The target is a DNA-packaging protein from Bacillota, possibly just one domain of it. The site is a mostly helical surface that mixes acidic and aromatic side chains, and the binder is a nanobody, numbered sequentially along its chain.

Target: MMLELVRKALRVDGPDHDEEIQGLIAAARADLALSGVALEKAQSDDDPLIERAIITYCRAEFDYADQATDKLRQSYEMLKRHLTLSEEYRGGSS

Starting nanobody: EVQLVESGGGLVQTGDSLRLSCAASGSTIDSGHLAWFRQAPGKQRELVARVIAGVYTYYADFAKVRFTISRDTAKQTVYLQMSSLRPEDTAVYYCAVSYSLKRYWGQGTQVTVSS

Modelled complex:
């Protein structure tokens, strides 16, 4: 389940942040689709590249402390670009 | 670039209400993640409330009952309605927007709650 995967990646115990995390998951899927990833792929729960993209997005947005946020943002943007250039993941004609 | 200007802070008494405003330049609050943070003297900046993707709202535990985040997209303004204020709410309150994974901060507005 995507929520549980993201909880682990954020090192969050219990459900106290679930609404926030679910919002970030939804935002990541929307960003992927808006950027050109096929909607069906952006909504996937069992695609490893989509999972990694969602996790990276959530890590970049969740923690407001001054950590490696810029590196996480760059990693997300790189993966997103890869997905939007891939025939398997690209939505519509380009 | 995105500019954020907070207003509405001031000196109030315990139990009072106060509404903070954050005016945003451009049209960034339509699609960004919106937040209010606060920083008390000698403490780290902490999240008060946020709106994710214009839909999902989160409040820190201390804010869940007493504070409400909202927005007016026509005015490009984010609000924080604070009620039942306590001395421990004394802090500089910052508006923040995350847009395209870039974070923008206002200069802050001081809220002081006397006992």
């Amino acid at each position: 389940m995507m929520l549980e995967l993201v909880r682990k990646a954020l090192r969050v115990d219990g459900p106290d942040h679930d609404e926030e995390i679910q919002g970030l998951i939804a935002a990541a899927r929307a960003d992927l689709a808006l950027s050109g990833v096929a909607l069906e792929k952006a909504q996937s729960d069992d695609d490893p590249l989509i999972e990694r993209a969602i996790i990276t997005y959530c890590r970049a947005e969740f923690d407001y402390a001054d950590q490696a946020t810029d590196k996480l943002r760059q990693s997300y943007e790189m993966l997103k670009r890869h997905l939007t250039l891939s025939e398997e993941y690209r939505g519509g004609s380009s | 670039e995105v500019q954020l200007v907070e207003s509405g802070g001031g000196l109030v008494q315990t139990g009072d209400s106060l509404r903070l405003s954050c005016a945003a330049s451009g049209s960034t609050i339509d699609s960004g993640h919106l937040a209010w943070f606060r920083q008390a003297p000698g403490k780290q900046r902490e999240l008060v409330a946020r709106v994710i993707a214009g839909v999902y709202t989160y409040y820190a535990d201390f804010a869940k009952v007493r504070f409400t985040i909202s927005r007016d997209t026509a005015k490009q303004t984010v609000y924080l309605q604070m009620s039942s204020l306590r001395p421990e709410d004394t802090a500089v309150y910052y508006c923040a927007v995350s847009y395209s994974l870039k974070r923008y901060w206002g200069q802050g507005t001081q809220v002081t709650v006397s006992s």

Every structure and outcome here comes from prediction rather than measurement. Each trial modifies the reference, the best design so far. Replaced residues are always the nanobody's, and the partners they touch are the target's.

## Trial 1

In I52N+R103H, CDR2's Ile52 starts out against Glu20, Gly23 and Leu24, while CDR3's Arg103 hydrogen-bonds to the backbone of Ala60, Glu61 and Asp63 and leans on Tyr64. Predicted affinity after the pair is sharply reduced. No reliable pose emerges. Polar asparagine may suit the greasy patch at Leu24 poorly, though the effects can't be separated.

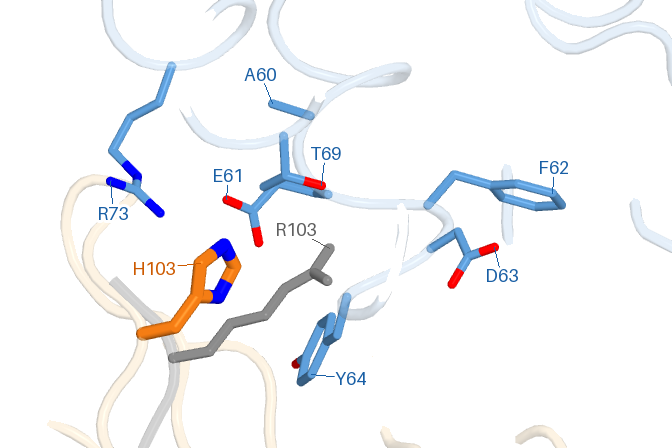
R103H near target Ala60, Glu61 and Tyr64, with the old side chain gray, the new one orange and target residues blue. Here and below, any dashes link polar atoms that lie close in one sampled model; the description keeps to bonds found in a majority of the models.

## Trial 2

H33R+Y58F changes CDR1's His33, which hydrogen-bonds to Tyr57 and touches Glu61, and CDR2's Tyr58, which hydrogen-bonds to His17 and rests against it and Glu20. The prediction: a much worse binder. Docking becomes uncertain, perhaps because arginine is too long for histidine's place.

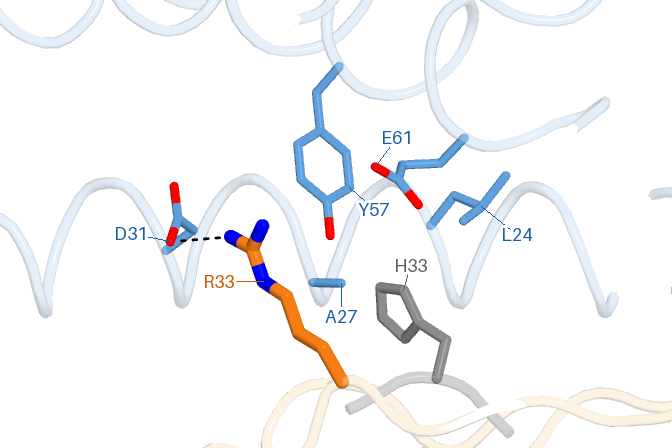
H33R beside target Tyr57 and Glu61.

## Trial 3

L101Q+R103I replaces Leu101, nestled among Tyr57, Glu61, Arg73 and Tyr76 from CDR3, along with the backbone-binding Arg103. The computed binding outlook is negative. There is no dependable pose, but the chemistry looks mismatched: glutamine brings polarity between aromatic rings, and isoleucine's side chain cannot hydrogen-bond.

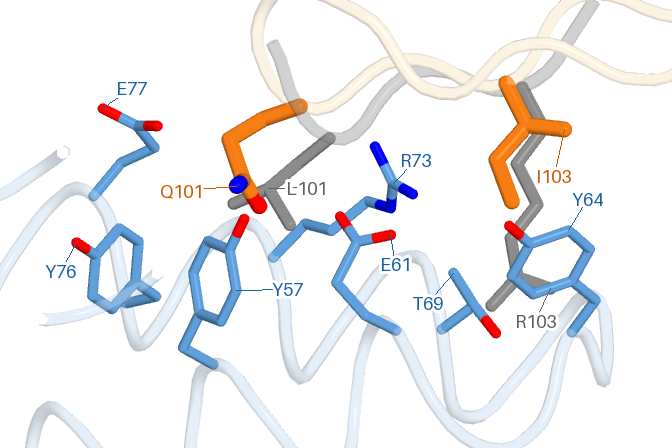
L101Q+R103I near target Tyr57, Glu61, Tyr64 and Tyr76.

## Trial 4

Y58I+L101G takes the ring away from His17 and Glu20, and the leucine from the pocket at Tyr57 and Tyr76. This variant is predicted to bind much worse. It finds no convincing placement, plausibly because glycine leaves that pocket empty.

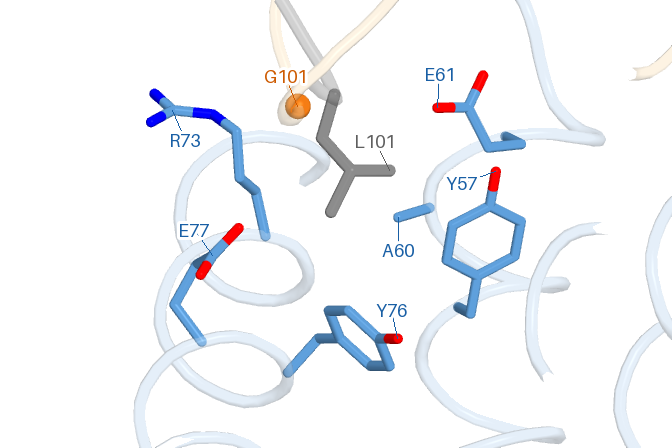
L101G laid onto the reference pose, by target Tyr57, Arg73 and Tyr76.

## Trial 5

H33P+I52T alters the histidine bonded to Tyr57 and the isoleucine lying over Gly23 and Leu24. Here the takeaway is that modelled binding deteriorates. The pose is unresolved. Proline cannot make histidine's hydrogen bond and threonine offers less nonpolar surface, so either could be responsible.

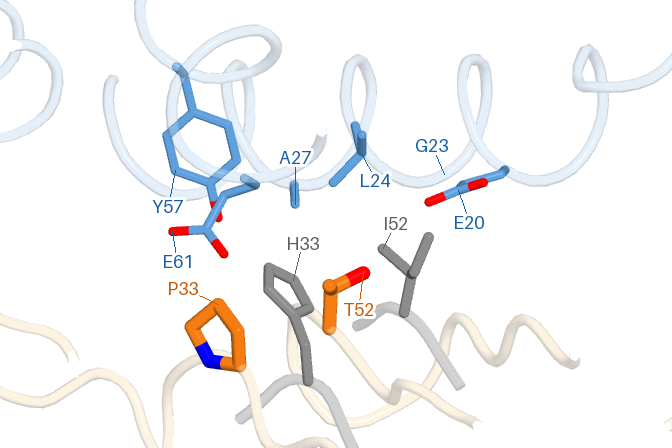
H33P+I52T facing target Gly23, Leu24, Tyr57 and Glu61.

## Trial 6

K102Y+R103H changes neighbours in CDR3: Lys102 only grazes Arg73, while Arg103 holds the backbone around Glu61 and touches Tyr64. Predicted affinity is improved, and this becomes the reference.

Tyr102 lies against Arg73 and hydrogen-bonds to it. His103 hydrogen-bonds to Glu61 and touches Tyr64 and Thr69, and the nanobody's Ala96 now reaches Tyr64 too. Closer packing at both positions may explain the gain. Since R103H is tolerated here, I52N becomes the likelier culprit in trial 1.

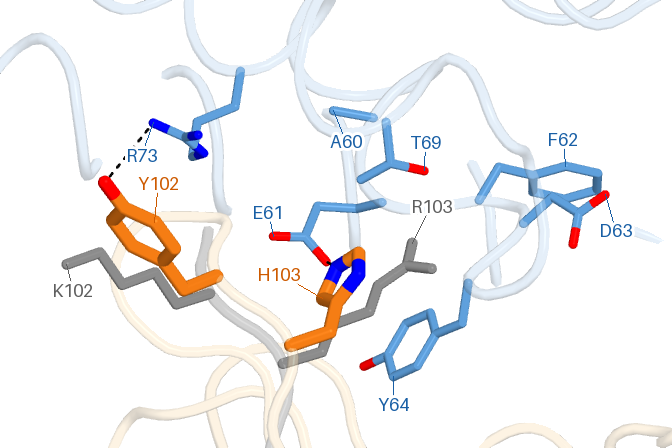
K102Y+R103H with target Glu61, Tyr64, Thr69 and Arg73.

## Trial 7

A53K+Y102S replaces CDR2's Ala53, which brushes Ala27, and the tyrosine bonded to Arg73. The result is a worse predicted binder. Lys53 finds no lasting partner and Ser102 hardly reaches Arg73, suggesting that serine is too short to do tyrosine's job.

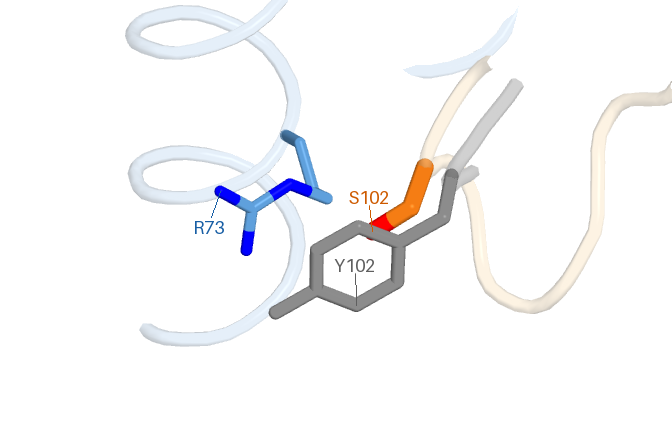
Y102S beside target Arg73.

## Trial 8

Y56R+Y58H+S98A+H103S spans two loops. In CDR2, Tyr56 covers Gly23 and Ala26, and Tyr58 meets His17 and Glu20. In CDR3, Ser98 and His103 both hydrogen-bond to Glu61 and touch Tyr64. The computed outlook is strongly negative. No trustworthy pose remains. Weakening the hold on Glu61 is one plausible cause among several.

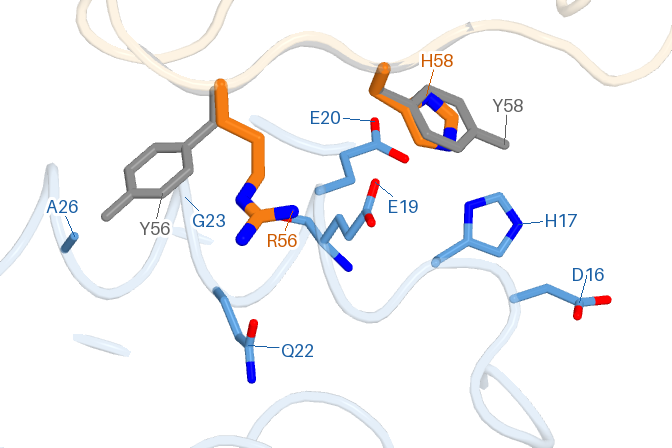
Y56R+Y58H laid onto the reference pose, near target His17, Glu20, Gly23 and Ala26.

## Trial 9

Y58S+Y102P removes the tyrosines that hydrogen-bond to His17 and Arg73. The variant is expected to bind far worse. Its placement is unclear. Both replacements give up surface, and proline may also distort CDR3.

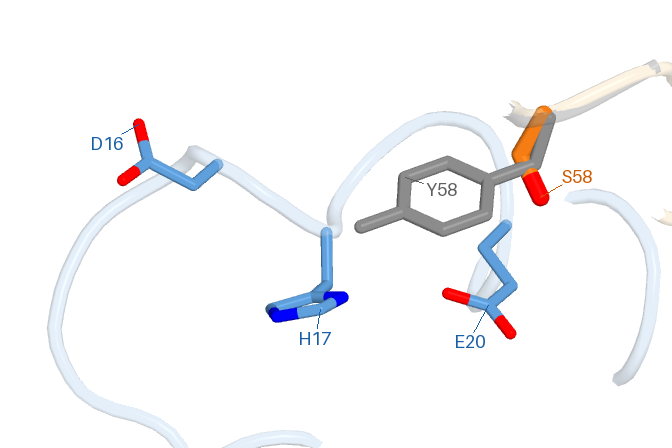
Y58S laid onto the reference pose, near target Asp16, His17 and Glu20.

## Trial 10

I52L+L101A changes the nonpolar residues facing Leu24 on one side and Tyr57 and Tyr76 on the other. The upshot is that predicted binding deteriorates badly. With no settled pose, I can only infer that alanine underfills the pocket, and leucine's different branching at 52 may also matter.

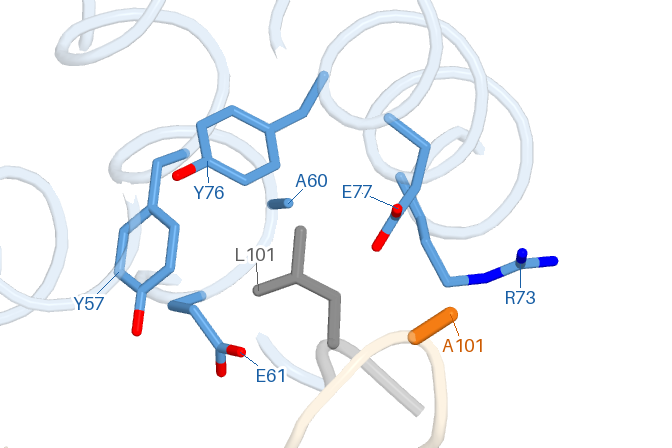
L101A laid onto the reference pose, among target Tyr57, Glu61, Arg73 and Tyr76.

## Trial 11

Y58L+L101P swaps out the ring next to His17 and Glu20 and the leucine between Tyr57 and Tyr76. Modelled affinity is greatly reduced. The complex is poorly defined. Proline is nonpolar, but it probably lacks leucine's reach and restricts the loop.

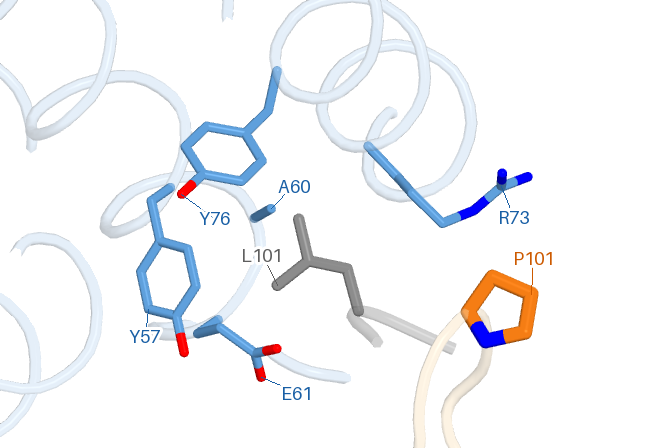
L101P laid onto the reference pose, among target Tyr57, Glu61 and Tyr76.

## Trial 12

I52Y+L101G+Y102E+H103L changes Ile52, next to Leu24, and the CDR3 stretch that contacts Tyr76, Arg73, Glu61 and Tyr64. The forecast: a far worse binder. No credible pose appears. Glutamate could in principle pair with Arg73, but that is unlikely to repay an emptied pocket and a lost hydrogen bond to Glu61.

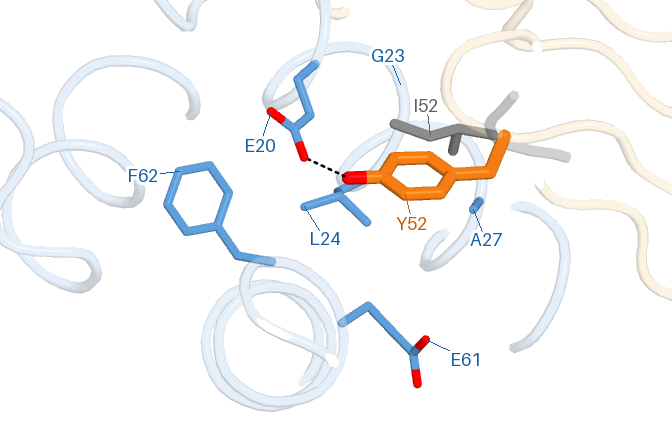
I52Y near target Glu20, Gly23, Leu24 and Phe62.

## Trial 13

T28D+S31D+A53G+Y58V combines CDR1's Thr28 and Ser31, neither in steady contact, with Ala53 at the edge of Ala27 and Tyr58 against His17 and Glu20. The predicted outlook is positive, so all four carry forward.

Val58 gives up His17 and sits against Glu19 and Glu20, while the nanobody's Arg50 gains a salt bridge to Glu61. Asp28, Asp31 and Gly53 make no lasting contacts. A small shift in seating may be what helps, though no single replacement can be credited. Tyrosine at 58 is evidently dispensable, so the earlier losses involving it may owe more to the accompanying replacements.

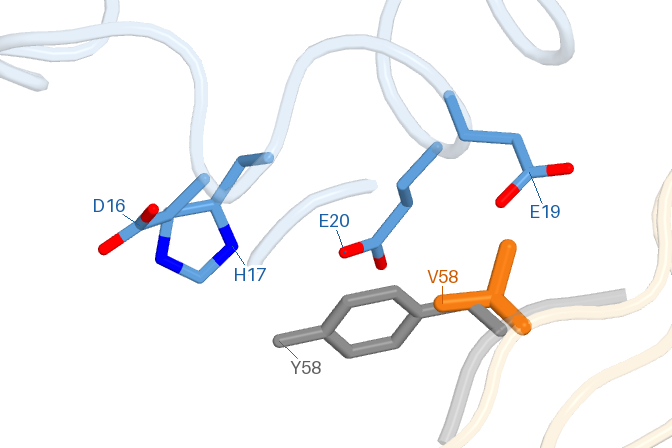
Y58V beside target His17, Glu19 and Glu20.

## Trial 14

S100W+L101W enlarges CDR3's Ser100, which skims Arg73 and Glu77, and Leu101, whose pocket now includes Ala60. This variant is predicted to bind much worse. It has no reliable pose, possibly because adjacent tryptophans overcrowd the site.

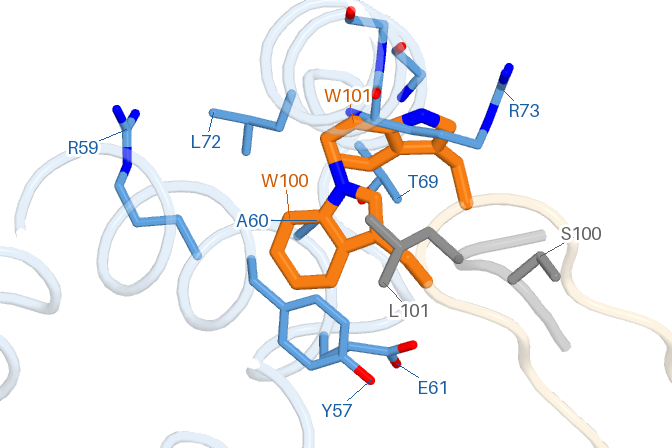
S100W+L101W laid onto the reference pose, near target Tyr57, Ala60, Glu61 and Arg73.

## Trial 15

R50Q+V58G replaces Val58, against Glu19 and Glu20, and CDR2's Arg50, which forms salt bridges with Glu20 and Glu61 and hydrogen-bonds to Tyr64 and the Glu61 backbone. The takeaway is a steep drop in expected binding. The docking is doubtful. Neutral glutamine cannot keep those salt bridges, a likely cost on top of losing valine's packing.

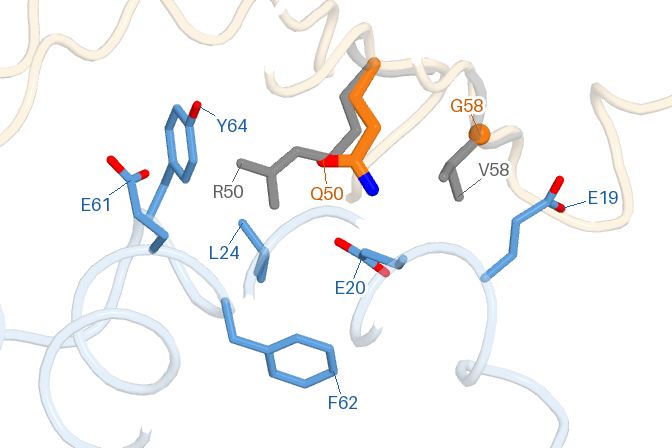
R50Q+V58G laid onto the reference pose, facing target Glu19, Glu20, Glu61 and Tyr64.

## Trial 16

Y56T+Y102R exchanges the ring over Gly23 and Ala26 and the ring bonded to Arg73. Computed affinity is improved, making this the new reference.

Thr56 touches only Gly23. Arg102 lies along Arg73, bringing two positive charges close together. Arginines can stack, but these contacts don't really explain the gain.

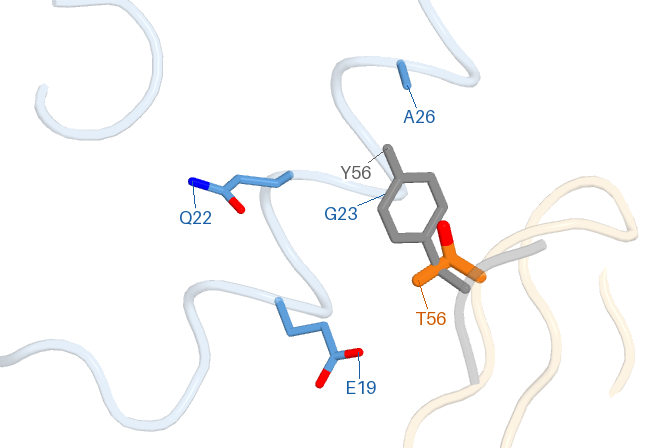
Y56T near target Gly23 and Ala26.

## Trial 17

H33K+A96Y+L101Y+H103L changes His33 at Tyr57, Ala96 at Tyr64, Leu101 in its pocket, and His103, now bonded to Glu61 and the Ala60 backbone. The prediction: a much worse binder. No clear pose survives. The new tyrosines may crowd the interface just as the histidines' hydrogen bonds are removed.

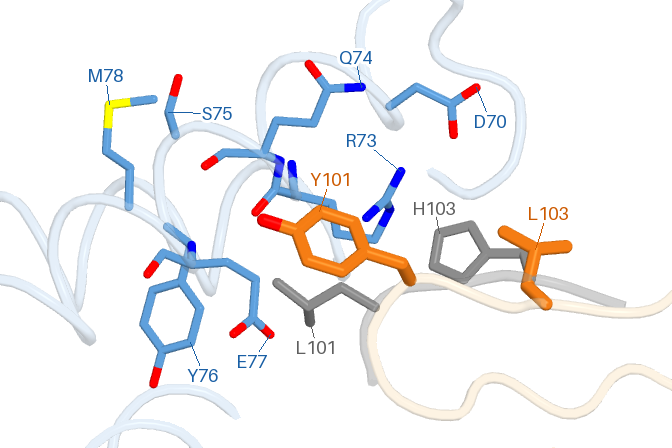
L101Y+H103L laid onto the reference pose, near target Arg73, Tyr76 and Glu77.

## Trial 18

T56Y+S100N replaces Thr56, on Gly23, and Ser100, lightly touching Arg73 and Glu77. The modelled binding outlook is negative.

Tyr56 regains Ala26 and Asn100 just grazes Arg73, but the nanobody's Arg50 loses its salt bridge to Glu61. Together with trial 16, this hints that the smaller residue at 56 seats the nanobody better, although neither trial isolates it.

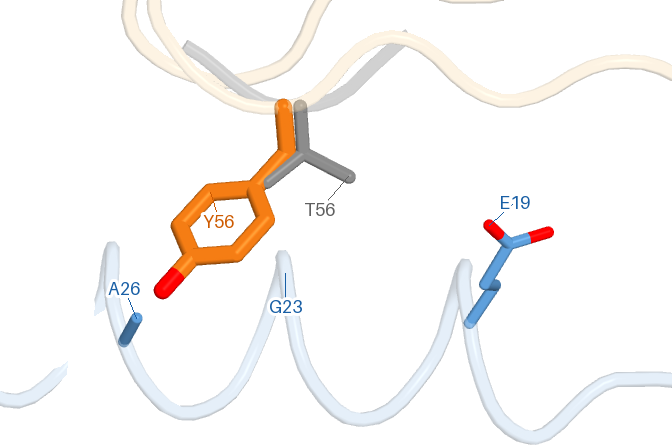
T56Y near target Glu19, Gly23 and Ala26.

## Trial 19

S98T+L101I makes conservative changes to the serine bonded to Glu61 and the leucine among Tyr57, Ala60, Glu61, Arg73 and Tyr76. The variant is predicted to bind worse.

Ile101 keeps those partners and adds Glu77, but Thr98 loses the hydrogen bond. Elsewhere on the nanobody, Ser100 gains hydrogen bonds to target Asp31 and Lys80, Thr56 moves from Gly23 to Glu19, and His33 and Arg102 stop packing against Glu61 and Arg73, respectively. The beta-branched side chains may nudge the nanobody enough to loosen its hold on Glu61.

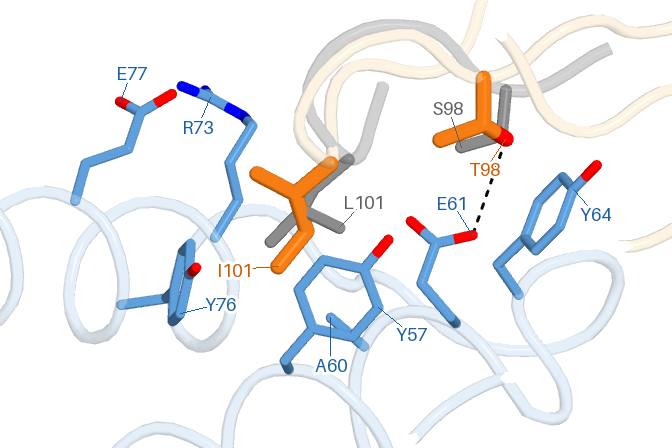
S98T+L101I among target Tyr57, Glu61, Tyr64 and Tyr76.

## What the predictions favor

The best design comes from trial 16 and carries T28D+S31D+A53G+Y56T+Y58V+K102R+R103H. It is predicted to bind far better than the start, with moderate confidence in the modelled interface.

Final nanobody: EVQLVESGGGLVQTGDSLRLSCAASGSDIDDGHLAWFRQAPGKQRELVARVIGGVTTVYADFAKVRFTISRDTAKQTVYLQMSSLRPEDTAVYYCAVSYSLRHYWGQGTQVTVSS

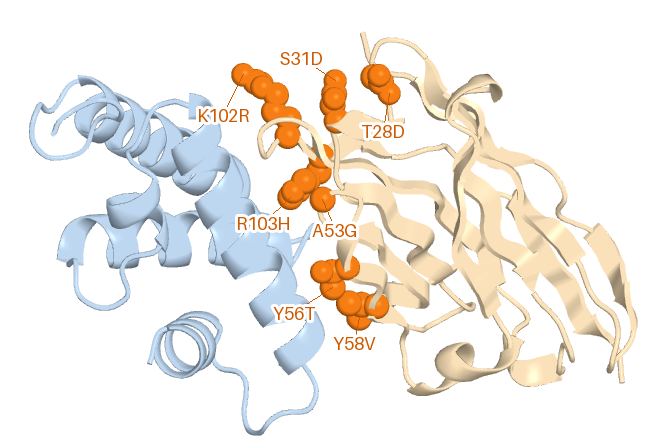
The final complex, with the target pale blue, the nanobody pale orange and side chains that differ from the start as orange spheres.

The predictions favor a polar network around target Glu61. From the nanobody, Arg50 bridges it and Glu20, Ser98 and His103 hydrogen-bond to it, and His33 touches it while bonding to Tyr57. Target Tyr64 is surrounded by the nanobody's Phe37, Arg50, Ala96, His103 and Trp105.

They also favor medium-sized aliphatic side chains at two spots: Ile52 against target Gly23 and Leu24, and Leu101 between target Tyr57 and Tyr76. Compact residues serve at nanobody positions 56 and 58, and 102 seems to want enough length to lie against target Arg73, as tyrosine and arginine do.

Avoid neutralizing Arg50, stripping away the partners of target Glu61, putting proline in the contact loops, or changing the size or polarity of Ile52 and Leu101. Since every trial combines replacements, these preferences remain inferences about individual positions.